# An antibody Fv against a Chloroflexaceae response regulator receiver

The starting design is an antibody Fv that meets its target, a response regulator receiver from Chloroflexaceae, mainly through CDR-H3, CDR-L1 and CDR-L3. Every structure and binding verdict here is predicted, not measured.

Target: MADSDILLIEDSPSQALNFRLMLERAGYQVQVAPDGLTGWRTARTQLPRMILLDIDLPALDGFQVLSRLKRDQQTRNIPVVMLTHRDRIDSVQRALDLGANDYLFKDDVPYELLNVVSQILALSGQE

Starting design: VH: QVQLVQSGAEVKKPGSSVKVSCKTSGGDINLFAINWVRQAPGQGPEWMGRVNFAAGRTNYAQKFQGRITITADKSTSTAYMELSSLTSEDTAIYYCARSPAFSFISPLDYWGQGTLVTVSS VL: QSVLTQPPSASGTPGQRVTISCSGSSSNIGSLYVNWYQHLPGTAPKLLMSSNDKRPSGVPARFSGSKSGTSASLAISGLRSEDEADYYCASWELNKRSWVFGGGTKLTVL

Backbone model:
Amino acid sequence: MADSDILLIEDSPSQALNFRLMLERAGYQVQVAPDGLTGWRTARTQLPRMILLDIDLPALDGFQVLSRLKRDQQTRNIPVVMLTHRDRIDSVQRALDLGANDYLFKDDVPYELLNVVSQILALSGQE
Amino acid sequence: QVQLVQSGAEVKKPGSSVKVSCKTSGGDINLFAINWVRQAPGQGPEWMGRVNFAAGRTNYAQKFQGRITITADKSTSTAYMELSSLTSEDTAIYYCARSPAFSFISPLDYWGQGTLVTVSS
Amino acid sequence: QSVLTQPPSASGTPGQRVTISCSGSSSNIGSLYVNWYQHLPGTAPKLLMSSNDKRPSGVPARFSGSKSGTSASLAISGLRSEDEADYYCASWELNKRSWVFGGGTKLTVL
């Protein structure tokens, strides 16, 4: 049994709060990890239904987190949506090649976050 | 064997609506989405939007937002595209095409035969 | 613009090698993959090439694809009369979250 619907891996406290509130208002249970190492460990222990992953994490960057998640037998089937700034558009192919299931530019979050999340979780529920 | 079969050609007047159907067979429909792509005479193909069967969730190209409705009926394995407020610029062949439900960047692997929609006054 | 650019026509004789170019931008081909579709008159369009250079099952090895920067190319070696068709490149456009296509190339086999 998953302890949360969504694991949000985001090092900005204000962005994490904003995204979490949007998701919680839509009825999702959200857990926040403030860095990549904590995020990876939390994903392995909590087995969330999906992960929102900021690629611009300090120390262990989001690509390293994504690679670990997709190589680990316990977590590789958990859908991952990469969050990035639009000025990092050249990094999206690398994320998708490493196994990310979708991407969102952070300035699109107000318009697209809930649509992307509901599509991912509906497919996860279908198995 | 995957097959997409579309409804027949339509002739419409400006200001009216058209609804094109796309019946799918083969595979577990919950794993897939149906995309709609049109091609007007002398133009390249133009993606209009998609719907997944599992949740009925849609994504529309911005150009068609407000005029397009795409739906899916699991019980008949059929997707529909309705385009309203037609003008002569909407004259085109309309195709449905399949992709994986949660992977928007995967190619359109199987296509329908196309439905000609002619809008004339 | 995010519209992909292809030459409107190409031609060759049986046995020749022909190429069809496709030019895009950093937010589509430059950042993601290109796919190719073949459209034979009177039939449904067919996925010919995915992920720049991957041939789907049933596509002959004489079809090949490549990508460099914001441009892509489809090559047909050993040209045959059944290759006479329209060819379209396509890529996902990251800024609009939509597919974009080339205008198509009509290939004539002489």
């Amino acid at each position: 049994m998953a302890d949360s619907d969504i694991l949000l891996i985001e090092d900005s406290p204000s962005q994490a709060l904003n995204f979490r509130l949007m998701l919680e208002r839509a009825g999702y249970q959200v857990q926040v990890a403030p860095d990549g190492l904590t995020g990876w460990r939390t994903a392995r222990t909590q087995l969330p239904r999906m992960i929102l992953l900021d690629i611009d994490l300090p120390a262990l960057d989001g690509f390293q987190v994504l690679s670990r998640l997709k190589r680990d037998q316990q977590t590789r089937n958990i859908p991952v949506v990469m969050l990035t700034h639009r000025d990092r558009i050249d990094s999206v192919q690398r994320a998708l090649d490493l196994g990310a299931n979708d991407y969102l530019f952070k300035d699109d979050v107000p318009y697209e976050l809930l649509n992307v999340v509901s599509q991912i979780l509906a497919l996860s529920g279908q198995e | 064997q995957v097959q997409l079969v579309q409804s027949g050609a339509e002739v419409k007047k400006p200001g009216s609506s058209v609804k094109v159907s796309c019946k799918t067979s083969g595979g577990d429909i919950n794993l897939f989405a149906i995309n709609w792509v049109r091609q007007a005479p002398g133009q390249g193909p133009e993606w209009m939007g998609r719907v997944n069967f599992a949740a009925g969730r849609t994504n529309y190209a911005q150009k068609f937002q407000g005029r397009i409705t795409i739906t899916a009926d699991k019980s008949t394995s059929t997707a529909y595209m309705e385009l309203s407020s037609l003008t002569s610029e909407d004259t085109a062949i309309y195709y449905c095409a399949r992709s994986p439900a949660f992977s928007f960047i995967s190619p359109l692997d199987y296509w329908g035969q196309g439905t000609l929609v002619t809008v004339s006054s | 613009q995010s519209v992909l650019t292809q030459p409107p026509s190409a031609s060759g004789t049986p046995g020749q090698r022909v190429t069809i170019s496709c030019s895009g931008s950093s937010s589509n081909i430059g950042s993601l993959y290109v796919n190719w579709y073949q459209h034979l008159p009177g039939t449904a369009p067919k996925l010919l090439m995915s992920s720049n250079d991957k041939r789907p099952s049933g596509v002959p090895a004489r079809f090949s694809g490549s990508k460099s920067g914001t441009s892509a190319s489809l090559a047909i070696s050993g040209l045959r009369s059944e290759d006479e068709a329209d060819y379209y490149c396509a890529s996902w456009e990251l800024n609009k979250r939509s597919w974009v296509f080339g205008g198509g190339t009509k290939l004539t086999v002489l």

Numbering runs sequentially along each chain. In CDR-L3, VL L94 lies against target I89, V92, Y103 and F105. VL W92 hydrogen-bonds to target Y103 and VL N95 to target R86, while VL R97 forms a salt bridge with target D102. In CDR-L1, VL L32 and Y33 rest on target Q93, and the tyrosine hydrogen-bonds to target D97.

In CDR-H3, VH A101 and F102 touch target L123, VH F104 covers target D102 and Y103, and VH I105 meets target L96. From CDR-H2, VH R57 hydrogen-bonds to target S118.

Each mutant is built on, and compared with, the best design so far: the incumbent.

## 1. VH N52Q and VH F104I

With VH N52Q and F104I, the Fv is a better predicted binder and becomes the incumbent. VH N52 only grazes target Q119, and the glutamine finds no lasting partner. VH I104 keeps the phenylalanine's contacts with target D102 and Y103 and adds target L96. The pose shifts, bringing VH R57 against target P79 and I120. An aliphatic side chain may fit here more easily than a ring, but neither mutation is tested alone.

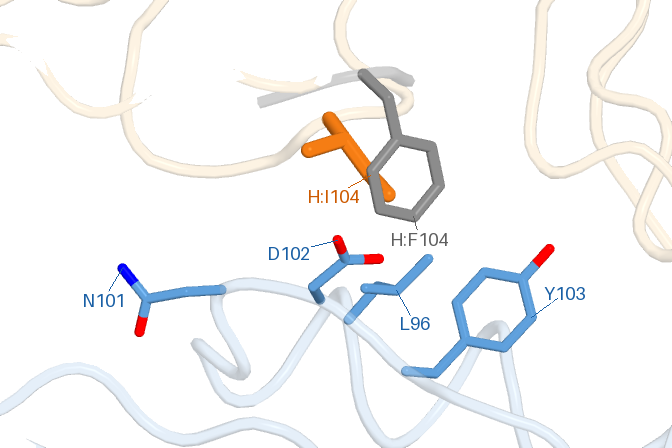
VH F104I beside target L96, N101, D102 and Y103, with the old side chain gray, the new one orange and target residues blue. Here and below, any dashes link polar atoms that lie close in one sampled model; the description keeps to bonds found in a majority of the models.

## 2. VL N95L and VL R97L

VL N95L and R97L make the Fv far less likely to bind, by the model, and both are dropped. In the incumbent, VL N95 hydrogen-bonds to target R86, while VL R97 pairs with target D102 and bonds to the backbone of target Y103. Leucine side chains can make none of these bonds, and the mutant cannot be placed reliably. Lost polar pairing is the likely cause, though each mutation's share is unknown.

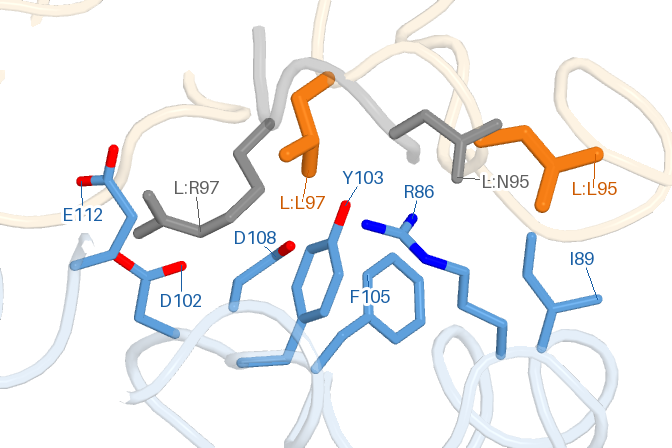
VL N95L and R97L with nearby target residues, including R86, D102, Y103 and E112.

## 3. VL Y33L

VL Y33L gives a much poorer predicted binder, so the incumbent stays. The tyrosine lies against target Q93 and hydrogen-bonds to target D97, one helical turn away. Leucine holds no stable contact, and the Fv adopts a different pose. The ring's reach and its hydroxyl probably help locate CDR-L1 on this helix.

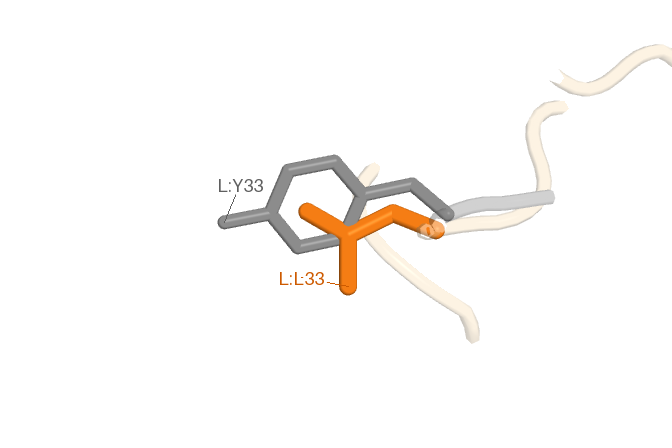
VL Y33L, with the old binder laid onto the new pose and no target residue near enough to draw.

## 4. VH S103G

The VH S103G mutant is less likely to bind, by the model, and is set aside. Serine only brushes target L96, and glycine loses even that. The neighbouring VH I104 also comes away from target D102 and Y103. Glycine may loosen CDR-H3, which would explain how a position with so little contact can matter.

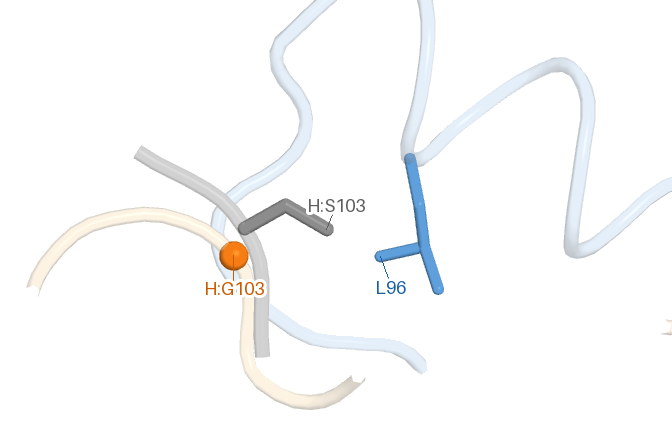
VH S103G beside target L96.

## 5. VL L32I

VL L32I yields a far poorer predicted binder and is not kept. Leucine rests on target Q93, whereas the isoleucine mutant has no dependable pose. The two residues share their size and hydrophobic character, which points to shape: isoleucine branches next to the backbone and may crowd CDR-L1.

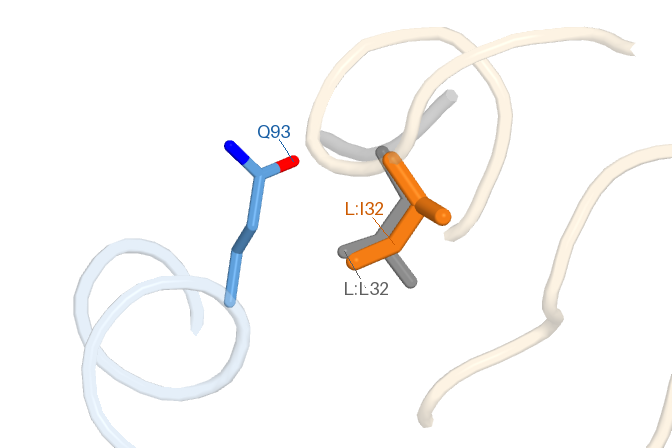
VL L32I laid onto the earlier design's pose, beside target Q93.

## 6. VL L32Y

With VL L32Y, the Fv is much less likely to bind, by the model, and leucine stays. No trustworthy pose emerges to show what replaces the contact with target Q93. A long, rigid aromatic side chain may be too bulky for the space beside the helix.

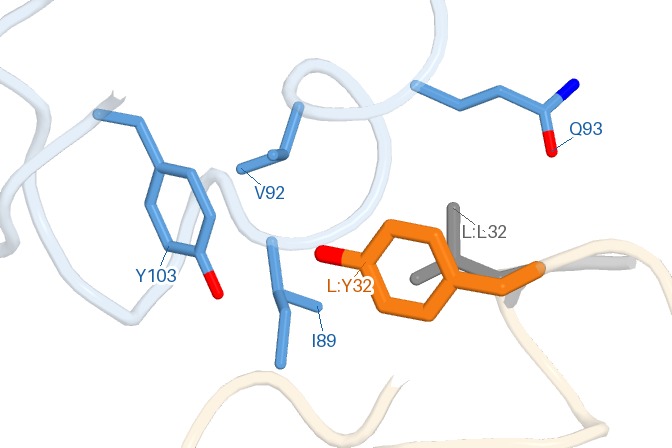
VL L32Y laid onto the earlier design's pose, with target I89, V92, Q93 and Y103.

## 7. VH S103Y and VL L32V

Combining VH S103Y with VL L32V produces a far poorer predicted binder, and neither carries forward. The old serine skims target L96 and the old leucine meets target Q93, but the mutant's placement is uncertain. Valine branches next to the backbone as isoleucine does, and tyrosine adds considerable bulk to CDR-H3. Either or both could be responsible.

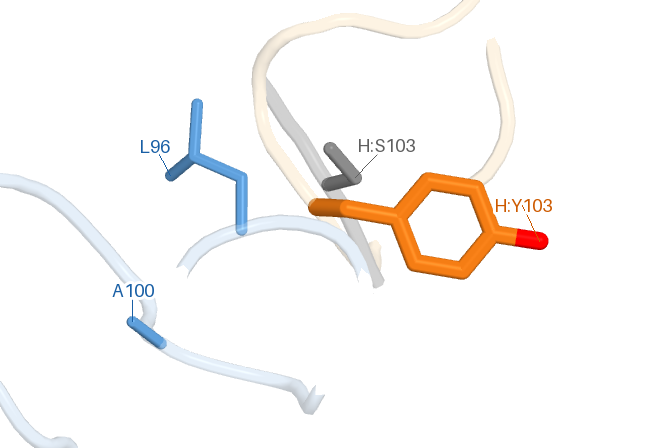
VH S103Y laid onto the earlier design's pose, near target L96 and A100.

## 8. VH I105V

VH I105V makes the Fv more likely to bind, by the model, and is kept. Valine, one carbon smaller, still touches target L96, but the pose shifts. VH R57 leaves target P79 and I120 for target Q119, VH N59 gains a hydrogen bond to that glutamine, and the VH F102 backbone bonds to target N101. The benefit plausibly comes from letting the heavy chain settle into these new contacts.

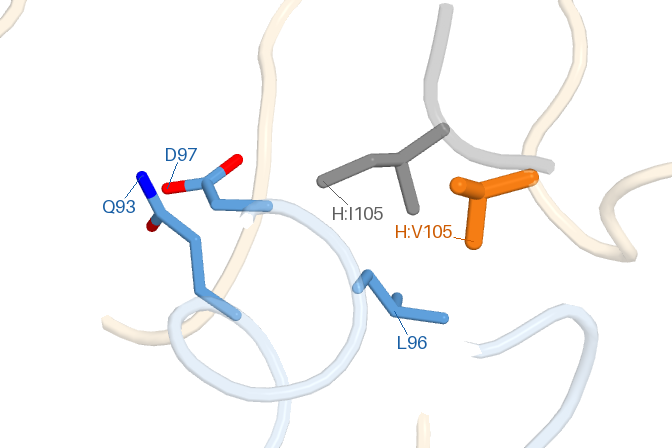
VH I105V with target Q93, L96 and D97.

## 9. VH R57A

The VH R57A mutant is a better predicted binder and takes over as incumbent. Arginine hydrogen-bonds to target S118 and lies along S118 and Q119; alanine keeps only the contact with Q119. The contacts alone do not explain the gain. Perhaps holding a long, charged side chain against this helix costs more than its hydrogen bond returns.

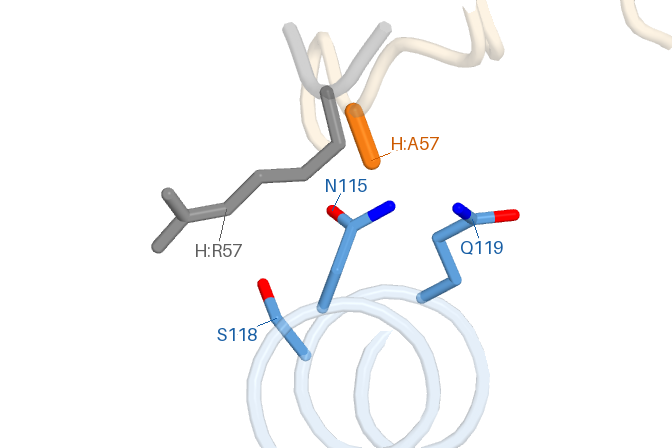
VH R57A facing target N115, S118 and Q119.

## 10. VH L31N, VH F102N and VH S103I

Together, VH L31N, F102N and S103I give an Fv more likely to bind, by the model, and all three carry forward. VH position 31 has no persistent contact before or after. VH N102 retains the hydrogen bond to target N101, which uses the binder's backbone and so needs no ring. VH I103 lightly touches target A100 as well as N101.

Elsewhere, VH Q52 closes onto target Q119 and VL L32 onto target L96. Subtly improved seating could account for the result, but no single mutation can take the credit.

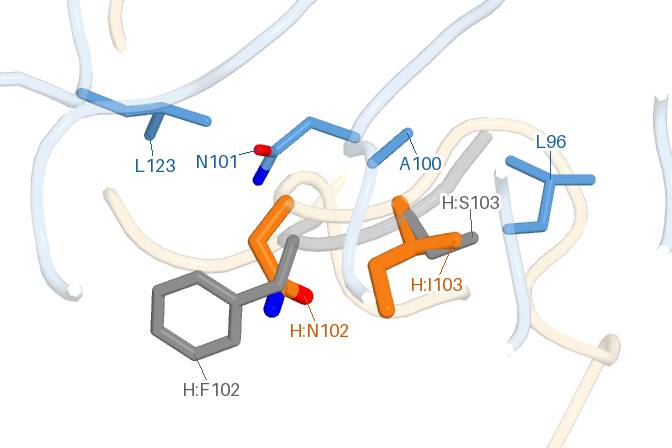
VH F102N and S103I with target L96, A100, N101 and L123.

## 11. VL D53N

VL D53N leaves the Fv about as likely to bind, by the model, and the incumbent stands. Neither residue at this CDR-L2 position engages the target steadily, although VL Y33 now also presses against target D97. The negative charge at VL position 53 seems to matter little.

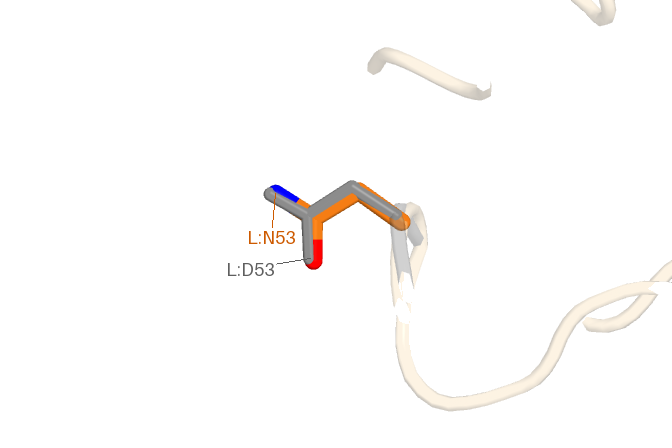
VL D53N, with no target residue close enough to draw.

## 12. VH A54V and VL N95Q

Pairing VH A54V with VL N95Q gives a poorer predicted binder, which is discarded. Valine turns a faint touch on target A122 into a firmer one. Glutamine keeps the hydrogen bond to target R86 and leans on target R86 and I89. The VH T58 backbone gains a bond to target Q119, while VL R97 loses contact with target E112. These mostly added contacts do not explain the decline, and either mutation could cause it.

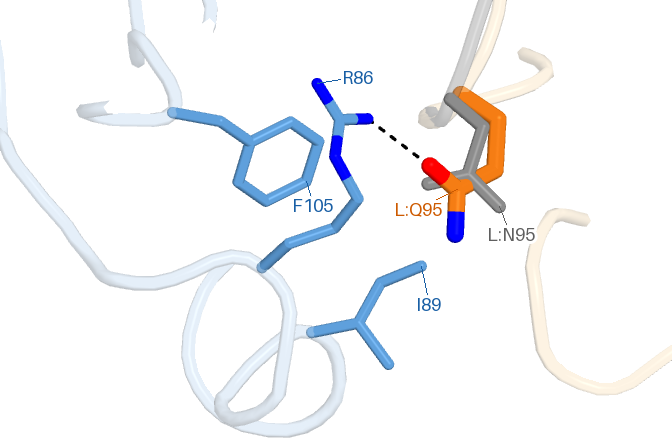
VL N95Q with target R86, I89 and F105.

## 13. VH N102G and VL R97Y

The mutant carrying VH N102G and VL R97Y is far less likely to bind, by the model, and is not retained. Glycine preserves the backbone bond to target N101. Tyrosine lies against target D102 and Y103 and hydrogen-bonds to the aspartate, but gives up arginine's salt bridge, its bond to the target Y103 backbone and its contact with target E112. VL L32 also slips off target L96.

Losing the positive charge is a plausible cause, consistent with mutant 2, though a more flexible CDR-H3 may contribute.

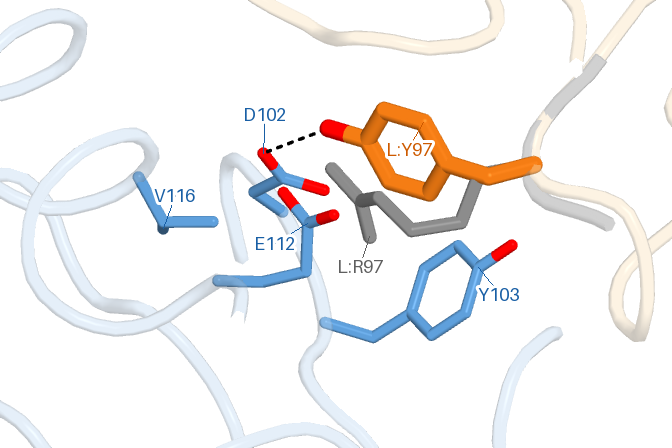
VL R97Y with target D102, Y103, E112 and V116.

## 14. VH A55S and VL L32M

VH A55S with VL L32M makes a comparable predicted binder, so the incumbent remains. Serine keeps alanine's glancing contact with target A122 but not S118. Methionine stays on target Q93 and trades target L96 for V92.

VL Y33 adds contacts with target Q93 and D97. The VH T58 backbone gains a bond to target Q119, while VH R50 and Q52 let go of it. Gains and losses may cancel, and flexible, unbranched methionine appears to be tolerated at VL position 32.

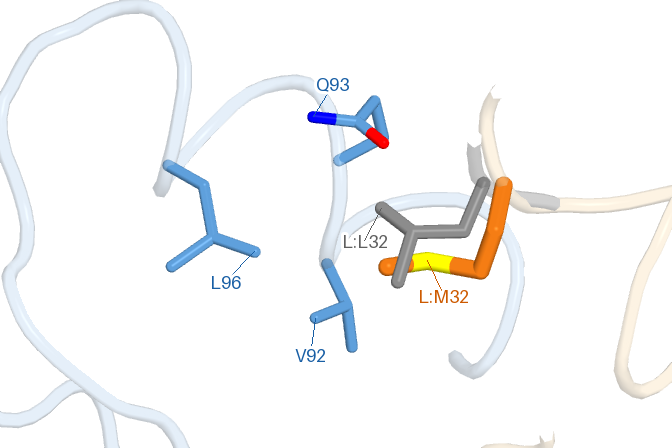
VL L32M with target V92, Q93 and L96.

## 15. VH N59K

With VH N59K, the Fv is roughly as likely to bind, by the model, and the mutation is not adopted. Asparagine's hydrogen bond to target Q119 gives way to a salt bridge between lysine and target E112. VH N30 picks up target Q126, while VL L32 loses target L96. The new charge pair seems only to offset what is given up.

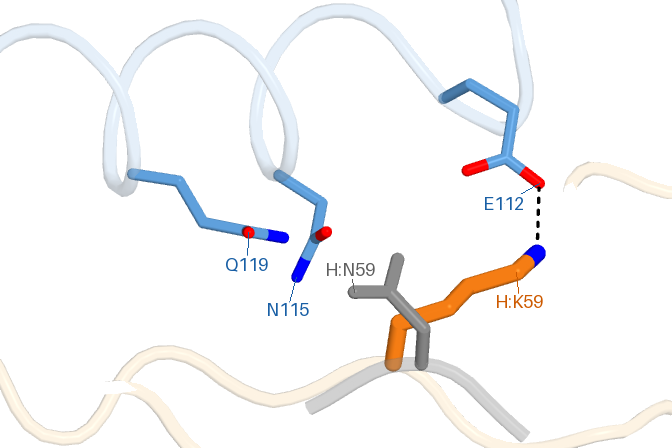
VH N59K with target E112, N115 and Q119.

## The resulting design

The best design overall is mutant 10, a far better predicted binder than the start, with a confidently modelled interface. It carries VH L31N, N52Q, R57A, F102N, S103I, F104I and I105V, and its VL is unchanged.

Final design: VH: QVQLVQSGAEVKKPGSSVKVSCKTSGGDINNFAINWVRQAPGQGPEWMGRVQFAAGATNYAQKFQGRITITADKSTSTAYMELSSLTSEDTAIYYCARSPANIIVSPLDYWGQGTLVTVSS VL: QSVLTQPPSASGTPGQRVTISCSGSSSNIGSLYVNWYQHLPGTAPKLLMSSNDKRPSGVPARFSGSKSGTSASLAISGLRSEDEADYYCASWELNKRSWVFGGGTKLTVL

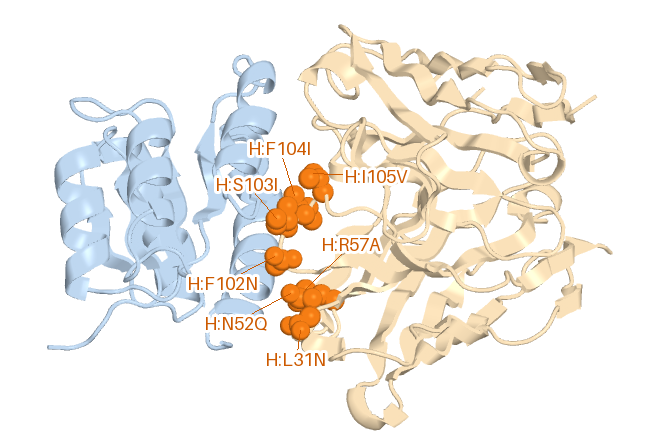
The whole final complex, with the target pale blue, the binder pale orange and side chains that differ from the start as orange spheres.

## What this target wants from a binder

The predictions favor keeping the light chain's contacts. In CDR-L3, that means arginine at VL 97 for target D102 and the Y103 backbone, and asparagine at VL 95 for target R86, although both are changed only in double mutants. VL W92 and L94 engage target Y103 and its hydrophobic neighbours, with no alternatives tested. Along the helix bearing target Q93 and D97, the preference is for tyrosine at VL 33 and leucine, or possibly methionine, at VL 32.

In CDR-H3, the predictions favor modest aliphatic side chains: valine at VH 105 against target L96 and, less certainly, isoleucine at VH 104 over target D102 and Y103. The backbone of VH 102 and 104 holds target N101. In CDR-H2, alanine is preferred to arginine at VH 57, while polar VH R50, Q52 and N59 hydrogen-bond to target Q119 and the VH T58 backbone to target N115.

For predicted binding, avoid glycine at VH 103, beta-branched or aromatic residues at VL 32, leucine at VL 33 and uncharged replacements at VL 97. Added contacts do not by themselves make a better predicted binder, whereas trimming a side chain does at both VH 57 and VH 105.